Target, an antibiotic biosynthesis monooxygenase from Pseudomonadota: MSGPEILVKCLGKATKGKIKMITLIMRVRIKADQVDVFTGLVTQLATDVYANEPDCLAFEVRQSQEDPTLFVFYECFRNQEAHSAHPDMPYHKAMSEAGWDCVDGEPQIEYLTPLAGAPAAFRGA

Starting binder, a nanobody: QVQLQESGGGLVQAGGSLRLSCAASGSIRRIIDMGWYRQAPGKQRELVAHSLRGGITDYADSVKGRFTISRDNAKNTVYLQMNSLKPEDTAVYYCNAIALTPRSLGGNYWGQGTQVTVSS

Here is the predicted structure of the unmutated complex.
Amino acid sequence: MSGPEILVKCLGKATKGKIKMITLIMRVRIKADQVDVFTGLVTQLATDVYANEPDCLAFEVRQSQEDPTLFVFYECFRNQEAHSAHPDMPYHKAMSEAGWDCVDGEPQIEYLTPLAGAPAAFRGA
Amino acid sequence: QVQLQESGGGLVQAGGSLRLSCAASGSIRRIIDMGWYRQAPGKQRELVAHSLRGGITDYADSVKGRFTISRDNAKNTVYLQMNSLKPEDTAVYYCNAIALTPRSLGGNYWGQGTQVTVSS
């Protein structure tokens, strides 16, 4: 992104205070016989998030190469409004309920302080 | 099912204080985030303050220094101490929680709201 108008907008945000992005990872273990089902569910979820949630700046799902039952979600929201709205989306509710039947144990969720790097969503704008 | 019960709203003079409470109950595995939003007549609902599980708190600029959010994880309860209240703080205040439940990988839950009215 370049140009005087974009630079002015970035400086305006800086003069209003810092952006309070919400960044998290979630680790989910999936029952061995449910991996393909869960993969389908989260692939559709990611598609819907990118289509409908412009303030979800990153929504990335990865599967461990060493343990195919382990999935990792990396999520970044522009602010708390986006973070709070995400689970209210109808497609999120549907995936969350169906995906729970696939889960083995309790998900591990950790919120992170952004230190460096740009969210992937800025690249697709 | 997760239910949020708010209390502590009411009428107060400008410069006064109120303390809001919100307890979460029901089928809860873990509360991830709890917070407060408010909606004044004719305005969109806006974040006031929230508290993430890791202890990080954040506030709207308009309330910073006057409001304090706190959380009692053992009781699944969040509090909002509101000091130096102004007429522009008049709104319905809503409790919000993001939680894991036995039936979901995460859900967003809202209280019914409690009216706060600040008279001049």
């Amino acid at each position: 992104m370049s140009g005087p108008e974009i630079l002015v907008k970035c400086l305006g945000k800086a003069t209003k205070g810092k952006i309070k992005m919400i960044t998290l990872i979630m680790r989910v273990r999936i029952k061995a016989d449910q991996v393909d089902v869960f993969t389908g569910l989260v692939t559709q979820l990611a598609t819907d998030v990118y289509a409908n949630e412009p303030d979800c700046l990153a929504f990335e799902v990865r599967q461990s190469q060493e343990d195919p039952t382990l999935f990792v979600f990396y999520e970044c929201f522009r602010n708390q409004e986006a973070h709070s709205a995400h689970p209210d989306m109808p497609y999120h509710k549907a995936m969350s309920e169906a995906g729970w039947d696939c889960v083995d144990g309790e998900p591990q969720i950790e919120y992170l302080t952004p230190l460096a790097g740009a969210p992937a969503a800025f690249r697709g704008a | 099912q997760v239910q949020l019960q708010e209390s502590g709203g009411g009428l107060v003079q400008a410069g006064g204080s109120l303390r809001l409470s919100c307890a979460a109950s029901g089928s809860i595995r873990r509360i991830i985030d709890m917070g407060w939003y408010r909606q004044a007549p004719g305005k969109q609902r806006e974040l006031v303050a929230h508290s993430l599980r890791g202890g990080i708190t954040d506030y709207a600029d308009s309330v910073k220094g006057r409001f304090t959010i706190s959380r009692d994880n053992a009781k699944n309860t969040v509090y909002l101490q509101m000091n130096s209240l102004k007429p522009e703080d008049t709104a319905v205040y809503y409790c919000n929680a993001i939680a894991l439940t036995p039936r979901s990988l995460g859900g967003n839950y809202w209280g019914q709201g409690t009216q706060v009215t600040v008279s001049s």

The target site combines a helical surface (Q80, H83, S84, P87, D88, H92, S96, W100), strand residues (I22, I109, Y111) and a loop (E106, P107). The nanobody initially meets the helices mainly through CDR3, the strands through I32, L52 and L100, and the loop through R30. Its D33, L47 and H50 gather around target Q80.

Every structure and binding effect here is a computational prediction, not a measurement. Numbering is sequential along each chain rather than by an antibody scheme. Mutations are always in the binder, and each design is compared with the working design, the best so far.

## Design 1

What do N96I, L105H and G107E do to the starting binder? They are computed to be strongly unfavorable and are dropped. L105 originally lies against the target's M95, S96, G99, W100 and V103, while N96 and G107 only graze the target. Polar histidine may suit that largely hydrophobic patch poorly, but the variant has no reliable placement, and the three effects cannot be separated.

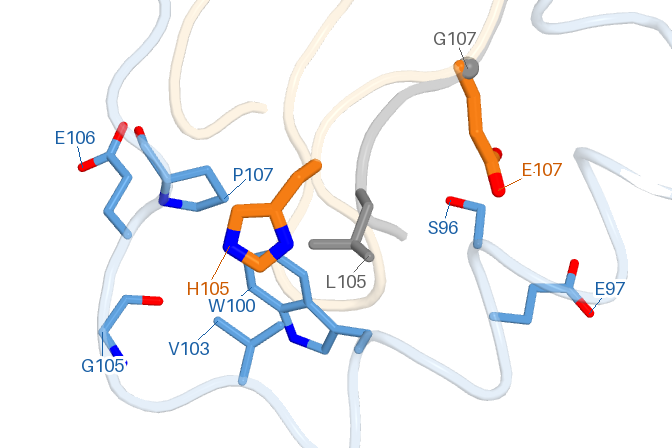
L105H and G107E are overlaid on the earlier pose near target S96, W100 and V103, with old side chains gray, new ones orange and target residues blue. Each close-up shows one of several predicted models, with close polar atoms joined by dashes; the discussion ignores those that don't recur across predictions.

## Design 2

How does P102S compare? It is about level by the score, so proline stays. Either residue hydrogen-bonds to target W100 through its backbone, which may explain the tolerance. Some contacts disappear elsewhere, including the salt bridge from binder D58 to target K20, with little net effect.

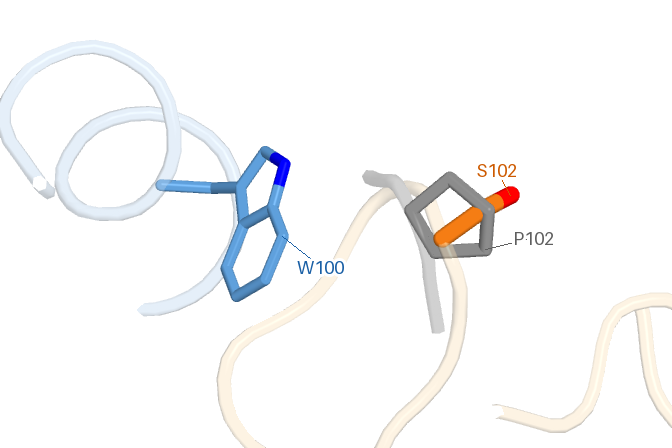
P102S is shown beside target W100.

## Design 3

What follows from H50L, I98Q and N108Y? The result is far inferior by the score and is set aside. H50 hydrogen-bonds to target Q80, I98 rests against target H83 and S84, and N108 hydrogen-bonds to target S84 and D88. No dependable pose emerges for the variant. Leucine cannot form histidine's hydrogen bond, and tyrosine reaches much farther than asparagine, so several disruptions are plausible.

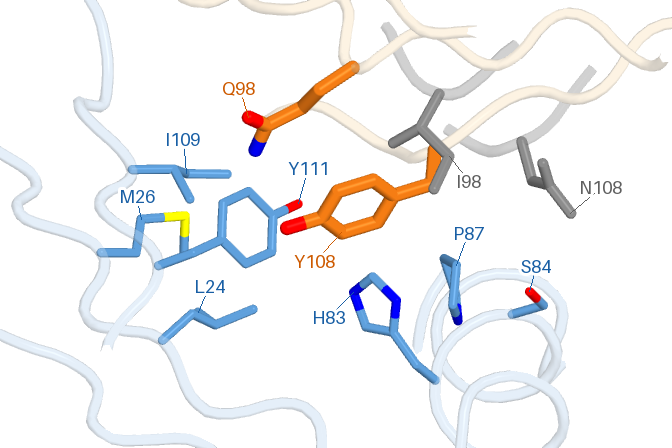
N108Y and I98Q are shown with target H83, S84 and P87.

## Design 4

What happens with L52Y and L105V? The pair is computed to be highly unfavorable, and both leucines stay. L52 touches target Y111, and L105 covers the patch around target W100. Tyrosine could crowd the first site, while shorter valine could underfill the second, though the model cannot place this variant well enough to tell.

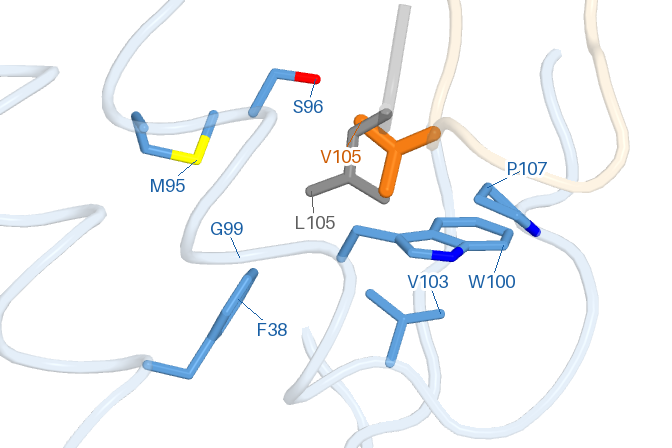
L105V is shown near target M95, S96, W100 and V103.

## Design 5

How do K30's and L32's introductions, R30K and I32L, fare alongside G106F? The trio is superior by the score and becomes the working design. Lysine keeps the salt bridge to target E106 but loses arginine's hydrogen bond to the target P107 backbone. Leucine preserves contact with target I109 and Y111.

At position 106, glycine's backbone hydrogen bond to target S96 gives way to a phenyl ring against target M26, H92 and I109. Binder L52 also gains target I22, while L105 loses target G99 and V103. Burying the ring is a plausible benefit, although no mutation is tested alone.

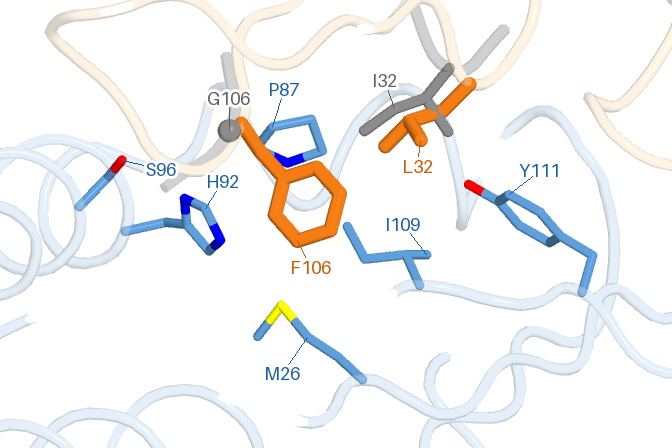
G106F and I32L are shown with target M26, H92, I109 and Y111.

## Design 6

What is the effect of L32P? It is computed to be sharply unfavorable, so leucine remains. Leucine lies against target I109 and Y111, whereas the proline variant has no trustworthy pose. Proline offers less hydrophobic reach and restricts the backbone, and either could disturb the fit of CDR1.

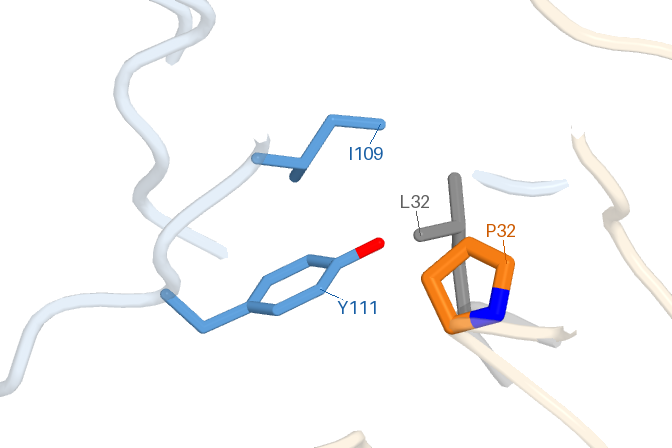
L32P is shown beside target I109 and Y111.

## Design 7

Where do K30R, L32I and S104L lead? This design is inferior by the score and is not kept. Arginine maintains the salt bridge to target E106, but isoleucine touches only target Y111, losing I109. Position 104 trades a hydrogen bond to target S96 for contact with target G105, E106 and P107.

Binder R29 gains a salt bridge to target E106, while L100 leaves target I109 and D33 leaves target H83. Poorer coverage of I109 may outweigh the gains, but this design alone cannot single out a mutation.

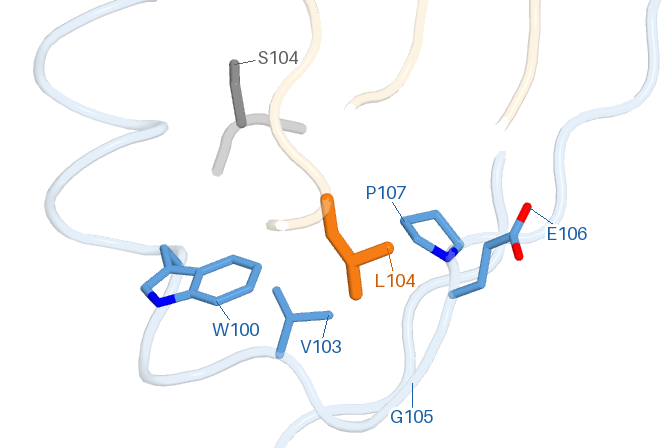
S104L is shown near target G105, E106 and P107, with the old binder overlaid on the new pose.

## Design 8

What comes of D33L, T57S and L100I? Together they are far inferior by the score and are discarded. D33 hydrogen-bonds to target Q80 and touches H83, L100 meets target I109, and T57 has no stable contact. The variant cannot be placed with confidence. Losing aspartate's hydrogen bond is one likely cost, and isoleucine's different branching at position 100 could be another.

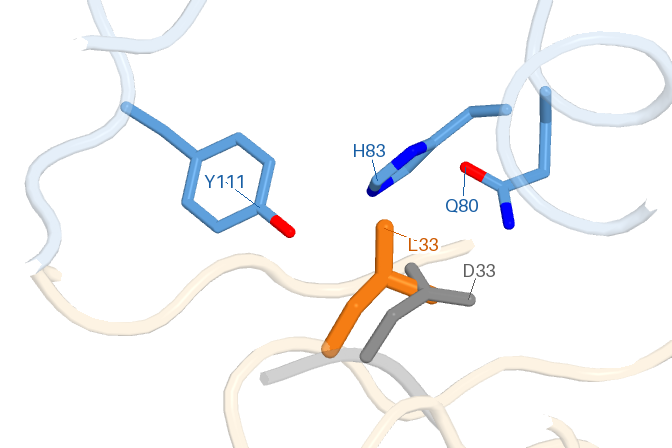
D33L is shown with target Q80, H83 and Y111.

## Design 9

How does the binder respond to D58N and P102D? The pair is computed to be unfavorable and is left behind. D58 only brushes target K20, and neutral asparagine makes similarly faint contacts with target K20, I22 and Q80. D102 loses the backbone hydrogen bond to target W100 that both proline and serine support. Binder contacts with target H83 and I109 also lapse, suggesting a disturbance beyond the mutated positions.

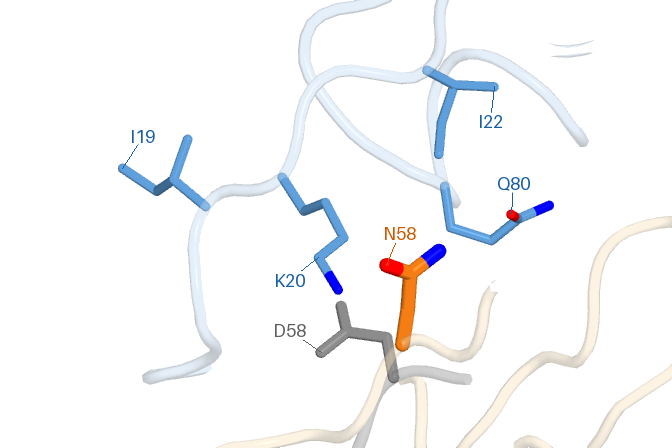
D58N is shown near target K20, I22 and Q80.

## Design 10

What about H50N, L52W and N108Y? By the score they are greatly inferior, and none is retained. They replace the histidine bonded to target Q80, the leucine against target I22 and Y111, and the asparagine bonded to target S84 and D88. The resulting pose is too uncertain to interpret. As in design 3, positions 50 and 108 change together, so their hydrogen bonds may matter, but bulky tryptophan is another possible cause.

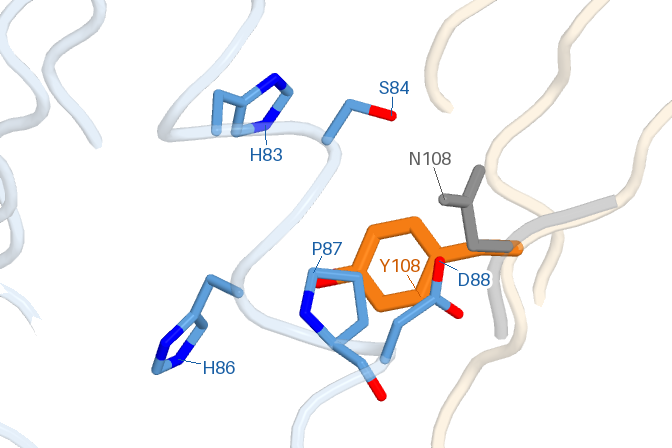
N108Y is overlaid on the earlier pose near target S84, P87 and D88.

## Design 11

What does S104L do alone? It is computed to be favorable and joins the working design. Serine's hydrogen bond to target S96 is replaced by leucine lying against target S96 and E97. Even polar residues have carbon atoms to pack against, and covering them may repay the lost bond.

Design 7 differs from this one only by K30R and L32I, and its L104 sits by the target loop instead. At least one of those reversions is therefore costly in this setting.

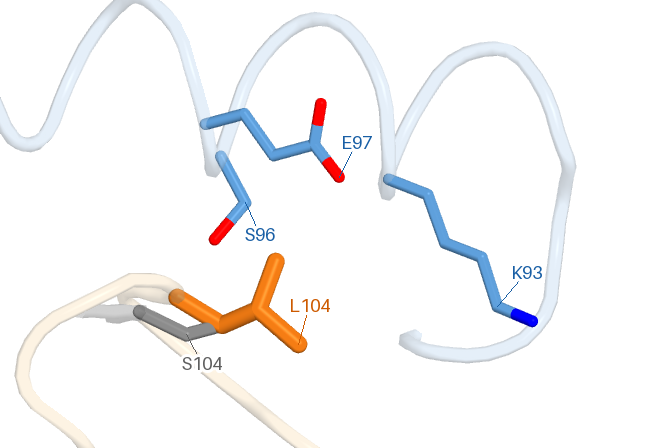
S104L is shown beside target K93, S96 and E97.

## Design 12

How do R53I and I56V change the picture? The design is superior by the score, and both are carried forward. Arginine only skims target Y111, while isoleucine settles against it, although binder L52 loses target I22. Position 56 has no lasting target contact in either form. A compact hydrophobic group beside the tyrosine ring is the likelier explanation, but an indirect contribution from valine remains possible.

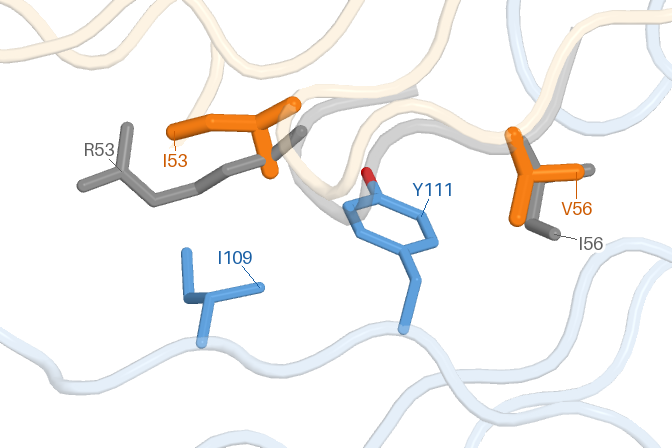
R53I and I56V are shown with target I109 and Y111.

## Design 13

What results from L32R, L52I and F106Y? The combination is computed to be severely unfavorable and is rejected. L32 and L52 both meet target Y111, and F106 now sits among target P87, H92 and I109. Adding a charge and a hydroxyl to these largely nonpolar contacts could make burial expensive, but there is no credible pose to check this against.

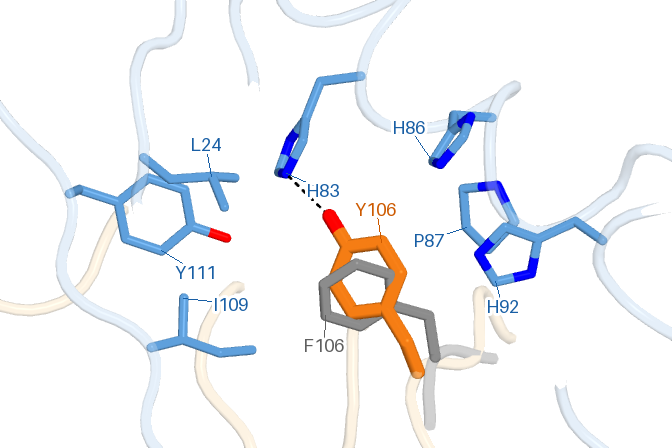
F106Y is shown among target P87, H92 and I109.

## Design 14

How do R29V and I98Q fare? They are inferior by the score, leaving the working design unchanged. Position 29 exchanges a glancing contact with target W100 for contact with target E106. Glutamine keeps isoleucine's contacts with target H83 and S84 and adds hydrogen bonds to both.

However, binder L100 loses target I109, L105 loses its backbone bond to target S96, and N108 loses target P87. New hydrogen bonds must repay the cost of shedding water, and here they may not offset a looser CDR3.

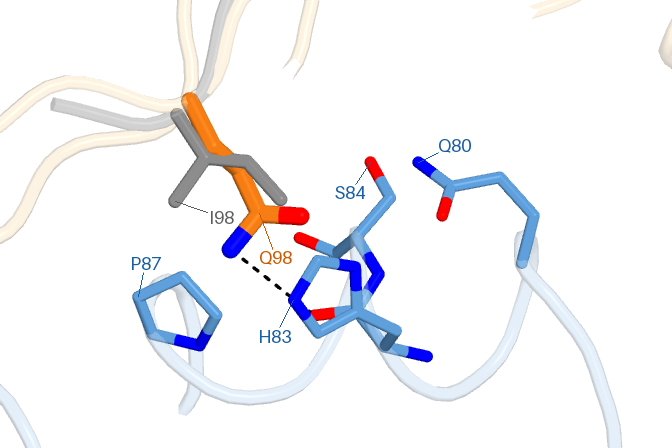
I98Q is shown with target Q80, H83, S84 and P87.

## Design 15

What does L52P bring? It is computed to be unfavorable, so leucine is kept. Proline still touches target Y111, and the local contacts do not explain the decline. Farther away, binder N108 gains packing with target S84 while L100 loses target I109, which may reflect a small change in how the binder sits.

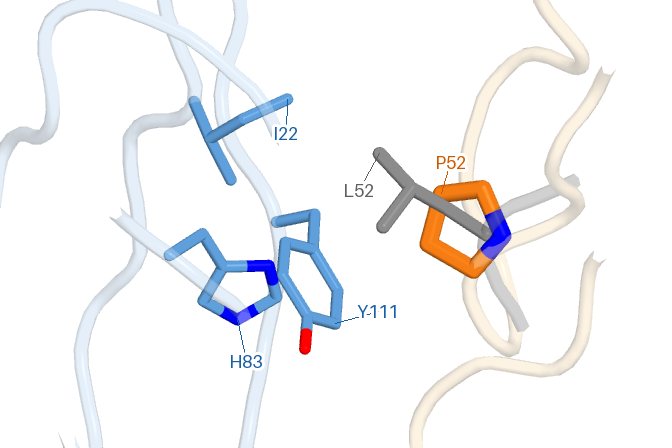
L52P is shown near target I22, H83 and Y111.

## Design 16

What is the outcome of I98F, F106Y and G107T? This design is far inferior by the score and is not adopted. The pose shifts, with position 98 leaving target H83 and S84 for P87. Y106 keeps target I109 but abandons P87 and H92, hydrogen-bonding to the target P107 backbone. T107 loses glycine's faint contact with target P87.

Binder D33 switches its hydrogen bond from target Q80 to Y111, L100 loses target I109, and P102 loses its bond to target W100. The larger side chains may not fit the earlier arrangement, though their individual roles are unresolved.

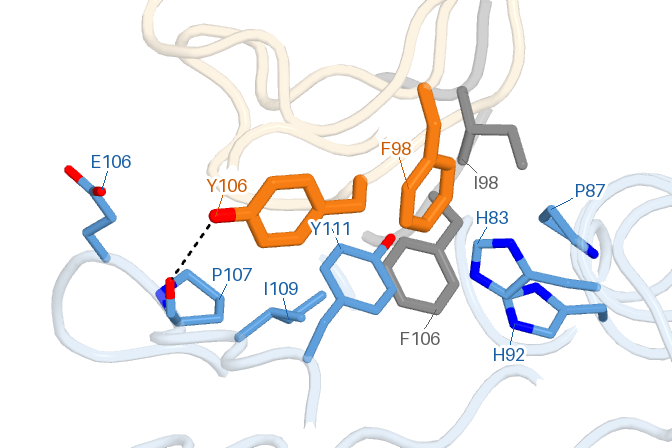
F106Y and I98F are shown with target H83, P87, H92, P107 and I109.

## The resulting binder

Design 12 is the best overall, carrying R30K, I32L, R53I, I56V, S104L and G106F. It is far superior to the start by the score, and its interface is predicted with confidence.

Final sequence: QVQLQESGGGLVQAGGSLRLSCAASGSIRKILDMGWYRQAPGKQRELVAHSLIGGVTDYADSVKGRFTISRDNAKNTVYLQMNSLKPEDTAVYYCNAIALTPRLLFGNYWGQGTQVTVSS

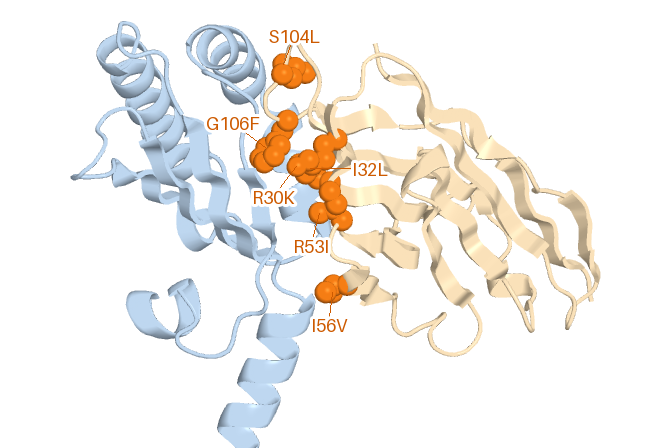
The final complex shows the target in pale blue, the binder in pale orange and the side chains that differ from the start as orange spheres.

## What this target wants

The predictions favor hydrophobic cover over the target's I109 and Y111, supplied by binder L32, L52, I53, L100 and F106, whose ring also reaches target P87 and H92. The contact between L100 and target I109 is missing from every inferior design with an interpretable pose. Along the target helices, the predictions favor binder I98 against H83 and S84, L104 by E97, and L105 against S96 and W100.

The favored design also keeps specific polar partners: binder K30 for target E106, D33 and H50 for target Q80, and a compact N108 for target S84 and D88. The backbones of binder residues 102 and 105 bond to target W100 and S96, with proline or serine tolerated at 102.

The clearest mutations to avoid are prolines at binder positions 32 and 52. Evidence from combined mutations also argues, less firmly, against large aromatics at 52, 98 and 108, tyrosine at 106, replacing L105, and removing the polar partners of target Q80.